# A nanobody against the phosphocarrier protein HPr

The nanobody covered a patch of Desulfobulbaceae HPr where a helix exposed hydrophobic side chains beside a polar strand.

Target sequence: MTVLQKEMKVGIHCGVHGRVAVKLAEIAEKNKVDMEIISEKEQVNCRSILEVLGLALVQGSHICVRAEGKQAAKALITVKSLLAGQKI

Starting nanobody: QVQLQESGGGLVQAGGSLRLSCAASGSISSIGVTGWYRQAPGKEREFVAGITRAGRTHYADSVKGRFTISRDNAKNTVYLQMNSLKPEDTAVYYCAVVLRYWDPELGRYRSSGPYWGQGTQVTVSS

Co-folded model of the target and the binder:
Amino acid sequence: MTVLQKEMKVGIHCGVHGRVAVKLAEIAEKNKVDMEIISEKEQVNCRSILEVLGLALVQGSHICVRAEGKQAAKALITVKSLLAGQKI
Amino acid sequence: QVQLQESGGGLVQAGGSLRLSCAASGSISSIGVTGWYRQAPGKEREFVAGITRAGRTHYADSVKGRFTISRDNAKNTVYLQMNSLKPEDTAVYYCAVVLRYWDPELGRYRSSGPYWGQGTQVTVSS
Repeated sequence: MTVLQKEMKVGIHCGVHGRVAVKLAEIAEKNKVDMEIISEKEQVNCRSILEVLGLALVQGSHICVRAEGKQAAKALITVKSLLAGQKI
Repeated sequence: QVQLQESGGGLVQAGGSLRLSCAASGSISSIGVTGWYRQAPGKEREFVAGITRAGRTHYADSVKGRFTISRDNAKNTVYLQMNSLKPEDTAVYYCAVVLRYWDPELGRYRSSGPYWGQGTQVTVSS
């Protein structure tokens, strides 16, 4: 259906830690999207908390987030806000 | 291809401590992340702690400061030291691993899993 991707920067001071990884999985589930993070030479599924943690993303990391589904645009907006350290 | 054996669960009084072990065998060189989840009766399985290949550790807010995840590479074993246990920590604790593969067609590492152990019961009495 709809496939969108967007470059994002991790703005969270402590990086993508456990709570952020849980929220990423929740965003994918709530919006019914197939969502992945692409970082350098790695690609992981956002619904998998352990895969996301394995990326070891820190503040300032540049990533590409890809979402597939009817709500892909909404999901990417929400992810961008989350990674900027905003309440979602 | 990878087998996980949890141990160390049991019955303990509130305020006590337990150490869980997760011994891995098989295709262990492919393990990228190891973690612990737990599931209380009637609830969904929830993330507890994880340790990456590089040794970075992560915790759920509810256990931060009380639980410590660590790894002994010589034994291929990951531990969860659980201190200051509370009745709400009562659950079956599951070890999980995510395997990491190089995909030459995509030129990227991909992941498979999580692969689960059988679980070990932790019961904290008041």

Numbering runs sequentially along each chain, without an antibody scheme. Initially, the binder's Val33, Tyr37, Phe47 and Val98 gathered around target Leu50, while its Tyr109 paired with the strand backbone at Lys41 and Gln43. Binder Asp61 and Arg100 formed salt bridges with target Arg19 and Glu42, respectively.

All structures and shifts in binding were computed, and none was checked by experiment.

## 1. Arginine 108 to leucine

In the binder's CDR3 loop, Arg108 lay against target Lys41 and hydrogen-bonded to Gln43. Leucine was predicted to improve binding, and this variant became the running best.

Leu108 rested against both residues without that hydrogen bond, and binder Arg56 lost its bond to the backbone of target Cys14. A compact hydrophobic group probably suited the carbon-rich stems of lysine and glutamine well enough to outweigh these losses.

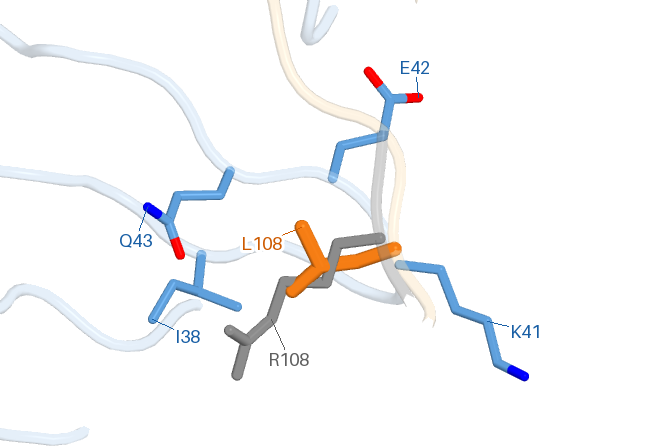
Arginine 108 (gray) to leucine (orange), with target Lys41, Glu42 and Gln43 in blue. Dashes in these pictures mark polar contacts in a single prediction; the text follows the consensus of the predictions, so the two can differ.

## 2. Valine 33 to asparagine

Val33, in CDR1, touched target Leu50. The mutation brought a predicted loss and was dropped.

Asparagine kept the contact and added a hydrogen bond to the Leu50 backbone. That bond may not have repaid the cost of stripping water from an amide in hydrophobic surroundings.

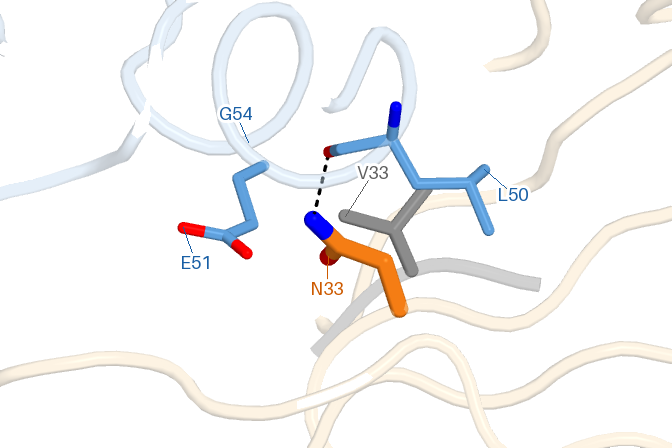
Valine 33 to asparagine, beside target Leu50, Glu51 and Gly54.

## 3. Valine 98 to methionine

Val98 of CDR3 sat against target Leu50 and Glu51. With methionine, the nanobody was far less likely to bind, by the model, so valine stayed.

No reliable complex emerged for inspection. The longer side chain may have overfilled a tight space at the center of the interface.

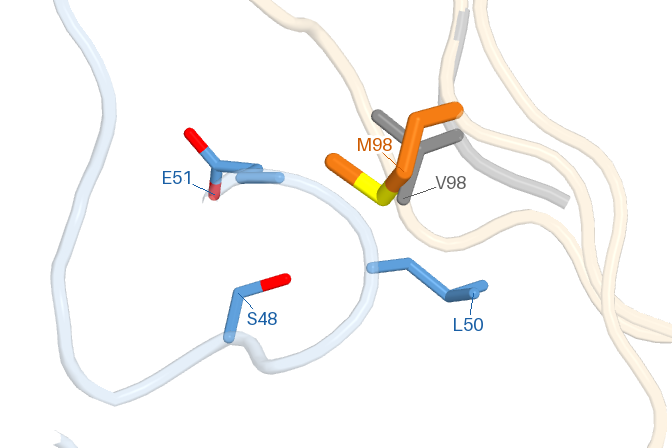
Valine 98 to methionine, with target Ser48, Leu50 and Glu51.

## 4. Glycine 50 to serine

The binder's Gly50, in CDR2, only grazed the target's Leu50. Serine was predicted to impair binding severely and was not kept.

The model could not place this variant with confidence. Glycine's lack of a side chain possibly left room that the target helix needed.

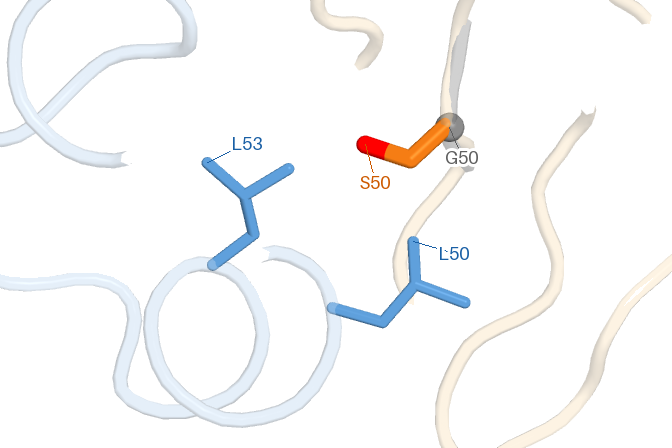
Glycine 50 to serine, laid onto the earlier design's pose near target Leu50 and Leu53.

## 5. Arginine 56 to methionine

In the running best, Arg56 of CDR2 made only glancing contact with target Ala56 and Val58. Methionine left predicted binding about the same, and arginine remained.

The new side chain settled against target Ala56, but this small contact apparently offered little advantage.

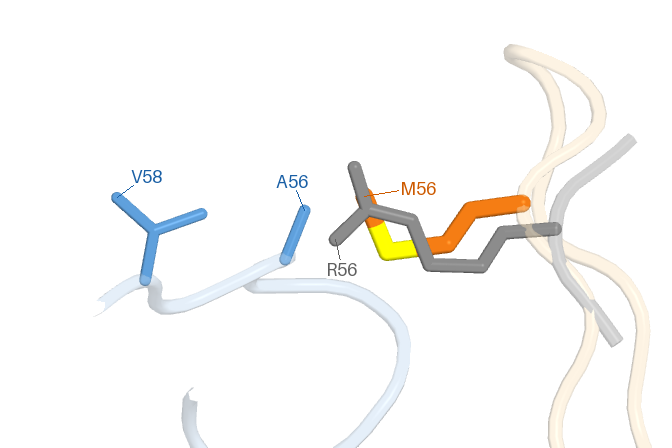
Arginine 56 to methionine, near target Ala56 and Val58.

## 6. Serine 111 to isoleucine

Ser111, in CDR3, lay against target Glu51. The result was a large predicted loss, leaving the running best in place.

The variant's position on HPr was uncertain. A bulky, branched hydrocarbon could have crowded the glutamate and cut its charge off from water.

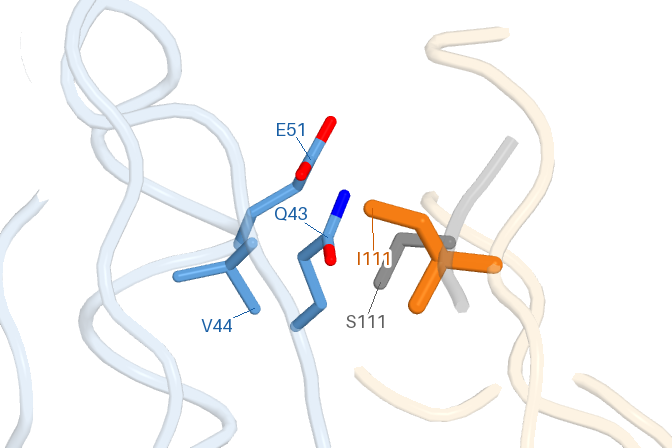
Serine 111 to isoleucine, superimposed on the earlier design's pose with target Gln43, Val44 and Glu51.

## 7. Histidine 58 to glutamine

His58 of CDR2 leaned on target Leu53. Glutamine was predicted to diminish binding and was set aside.

Gln58 reached target His17 as well as Leu53. Elsewhere, binder Val33 gained contact with target Gly54, while binder Phe47 lost touch with target Leu50. A flexible amide probably made a poorer packing surface than the flat ring.

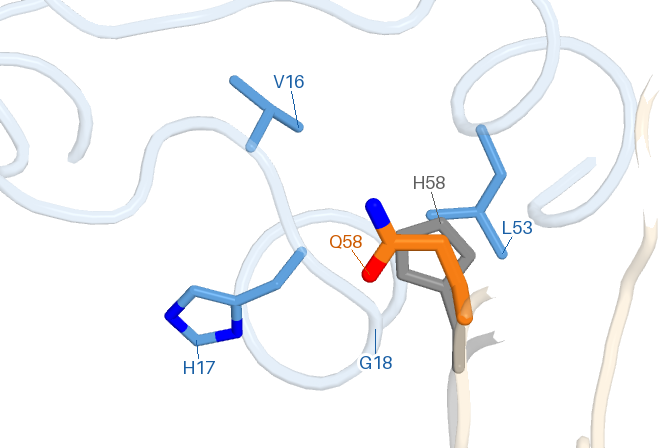
Histidine 58 to glutamine, with target Val16, His17, Gly18 and Leu53.

## 8. Leucine 108 to alanine

The binder's Leu108 covered target Lys41 and Gln43. By the model, the alanine variant was much less likely to bind, and leucine was retained.

No dependable arrangement was found. Arginine and leucine had both reached the target strand, which suggested that a lone methyl group was too short.

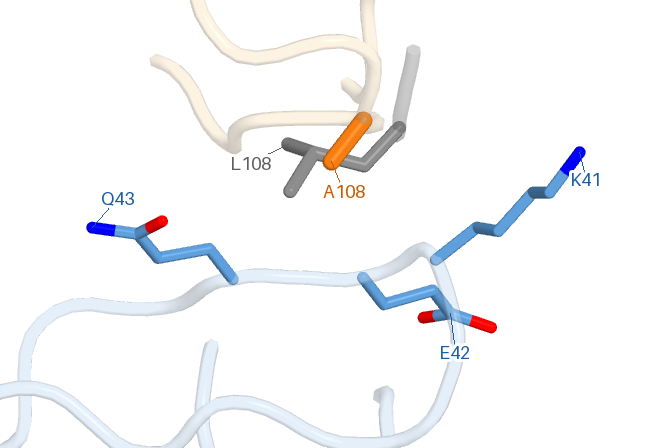
Leucine 108 to alanine, beside target Lys41, Glu42 and Gln43.

## 9. Arginine 110 to lysine

Arg110, in CDR3, brushed target Gln43. Predicted binding was essentially unchanged, and the mutation was not carried forward.

Lysine made the same marginal contact. Exchanging positive side chains at such a loosely engaged position presumably mattered little to the target.

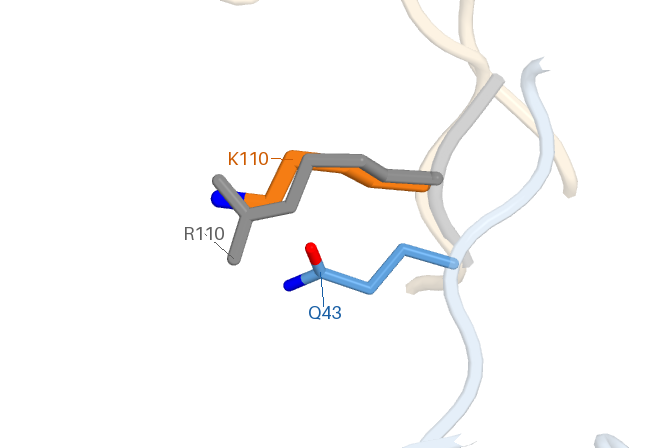
Arginine 110 to lysine, near target Gln43.

## 10. Valine 33 to methionine

Binder Val33 belonged to the cluster around target Leu50. Methionine was predicted to impair binding, so valine stayed.

Met33 touched both Leu50 and Leu53 of the target, so the contacts alone did not explain the loss. Together with the asparagine result, it suggested a preference for valine's compact, nonpolar shape.

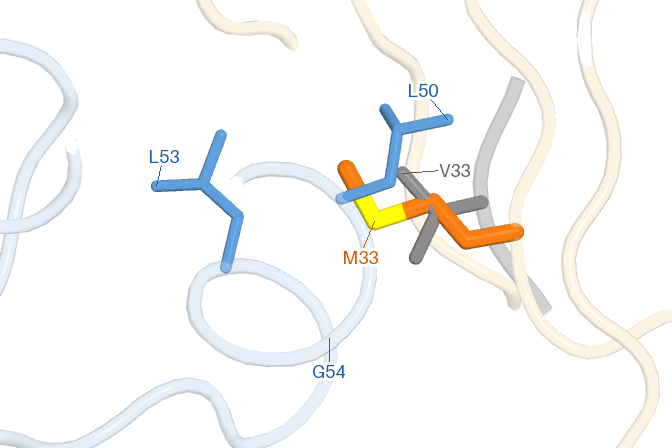
Valine 33 to methionine, with target Leu50, Leu53 and Gly54.

## 11. Arginine 100 to tyrosine

Arg100 of CDR3 formed a salt bridge with target Glu42. Tyrosine caused a steep predicted loss and was discarded.

The modelled complex was too uncertain to interpret. A neutral ring could not replace the charge pairing, which may have anchored the loop to the strand.

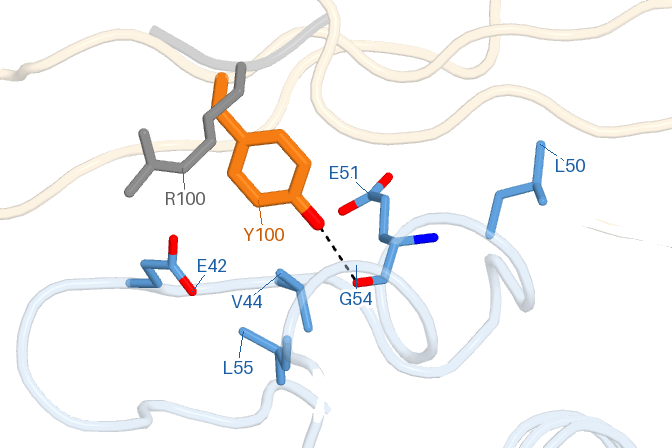
Arginine 100 to tyrosine, with target Glu42, Val44, Glu51 and Leu55.

## 12. Tyrosine 59 to phenylalanine

Tyr59, in CDR2, scarcely reached target Gly18. The variant was about as likely to bind as the running best, by the model, and was not adopted.

Phenylalanine remained just as peripheral, suggesting that the hydroxyl group contributed little.

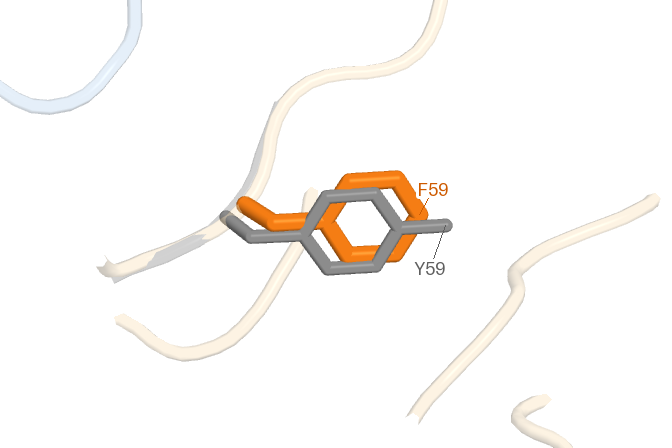
Tyrosine 59 to phenylalanine, with no target residue close enough to draw.

## 13. Histidine 58 to tyrosine

The ring of binder His58 rested on target Leu53. Tyrosine was predicted to boost binding and joined Leu108 in the running best.

Tyr58 contacted target His17 along with Leu53. Glutamine had reached the same pair and fared worse, so the benefit probably came from how a broad aromatic face fitted against them.

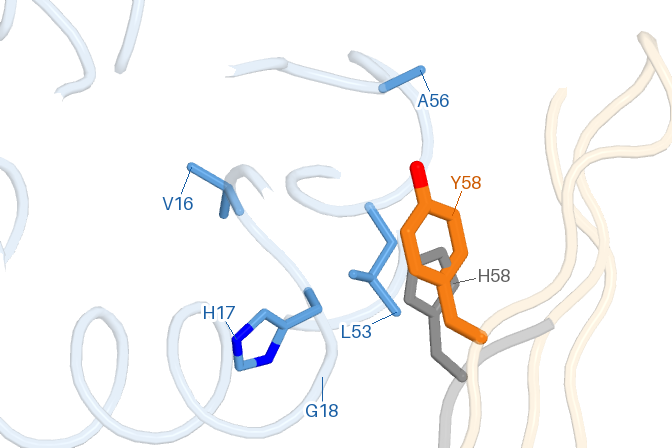
Histidine 58 to tyrosine, beside target Val16, His17, Leu53 and Ala56.

## 14. Tyrosine 58 to isoleucine

Binder Tyr58 spanned target His17 and Leu53. Isoleucine was predicted to diminish binding sharply, and tyrosine was kept.

This variant had no trustworthy placement. Hydrophobicity alone seemed insufficient, since both ring-bearing residues had outperformed glutamine and isoleucine here.

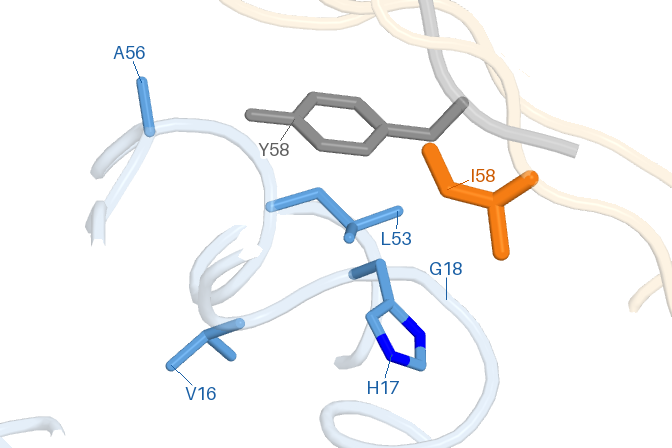
Tyrosine 58 to isoleucine, with target Val16, His17, Leu53 and Ala56.

## 15. Glycine 50 to leucine

Binder Gly50 lay just within reach of target Leu50. The mutation produced a large predicted loss, so glycine remained.

The model settled on no convincing complex. With a small polar residue and a larger hydrophobic one both disfavored, lack of space was a plausible cause, though a need for glycine's backbone flexibility was also possible.

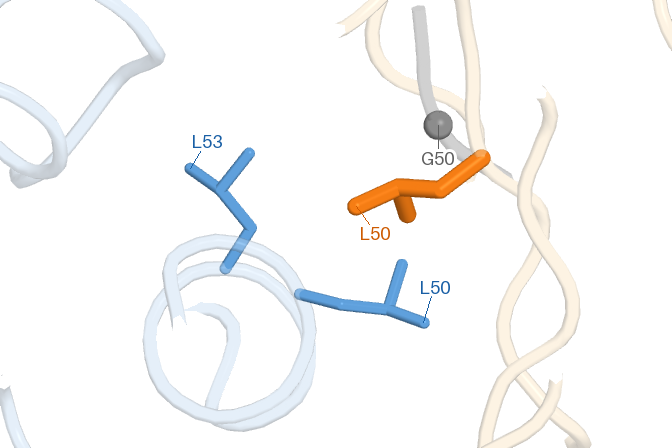
Binder glycine 50 to leucine, near target Leu50 and Leu53.

## 16. Proline 114 to aspartate

Pro114, in CDR3, made faint contact with target Ser48. Aspartate gave a predicted gain and entered the running best.

Asp114 hydrogen-bonded to target Ser48, and the backbone of binder Gly113 gained a hydrogen bond to target Glu51. Removing proline's ring may have let the loop adjust, and the new bonds apparently outweighed having a negative charge close to Glu51.

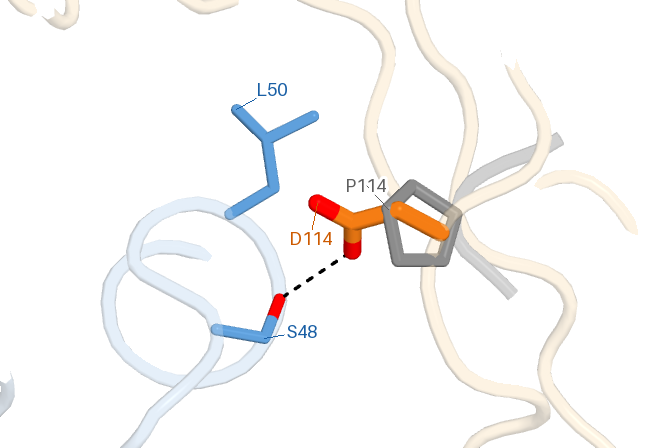
Proline 114 to aspartate, with target Ser48 and Leu50.

## The final design

The best design combined arginine 108 to leucine, histidine 58 to tyrosine and proline 114 to aspartate. By the model, it was far more likely to bind than the starting nanobody, and its interface was predicted with confidence.

Final sequence: QVQLQESGGGLVQAGGSLRLSCAASGSISSIGVTGWYRQAPGKEREFVAGITRAGRTYYADSVKGRFTISRDNAKNTVYLQMNSLKPEDTAVYYCAVVLRYWDPELGLYRSSGDYWGQGTQVTVSS

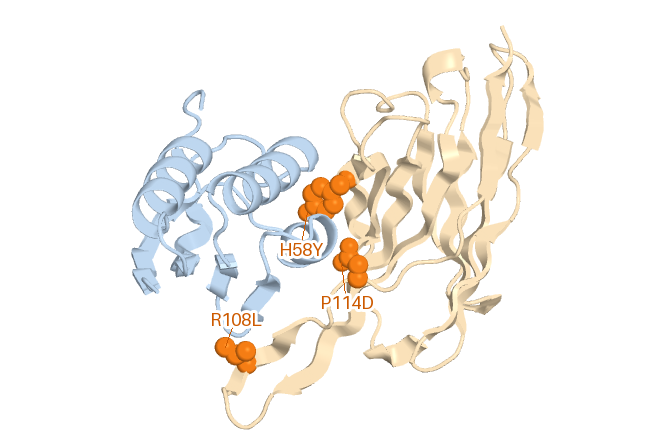
The final complex, with HPr pale blue, the nanobody pale orange and the mutated side chains as orange spheres.

## What this target wants from a binder

The predictions favored a close hydrophobic fit around target Ile49, Leu50 and Leu53. On the binder, that meant compact valines at 33 and 98, glycine at 50, and an aromatic ring at 58, preferably tyrosine, which also reached target His17. Framework Tyr37 and Phe47 completed this surface but were never varied.

Around that core, the model preferred binder Leu108 against target Lys41 and Gln43, positive Arg100 opposite target Glu42, small Ser111 beside target Glu51, and Asp114 as a hydrogen-bond partner for target Ser48. The binder's Tyr109 backbone pairing and Asp61 salt bridge were also present in the final design, although their importance went untested.

The predictions argued against enlarging binder positions 33, 50, 98 or 111, trimming 108 to alanine, removing the ring at 58, or trading the charge at 100 for a neutral ring. They also gave reason to avoid judging a mutation by added contacts alone, since these helped only where the side chain's shape and polarity appeared to suit the site.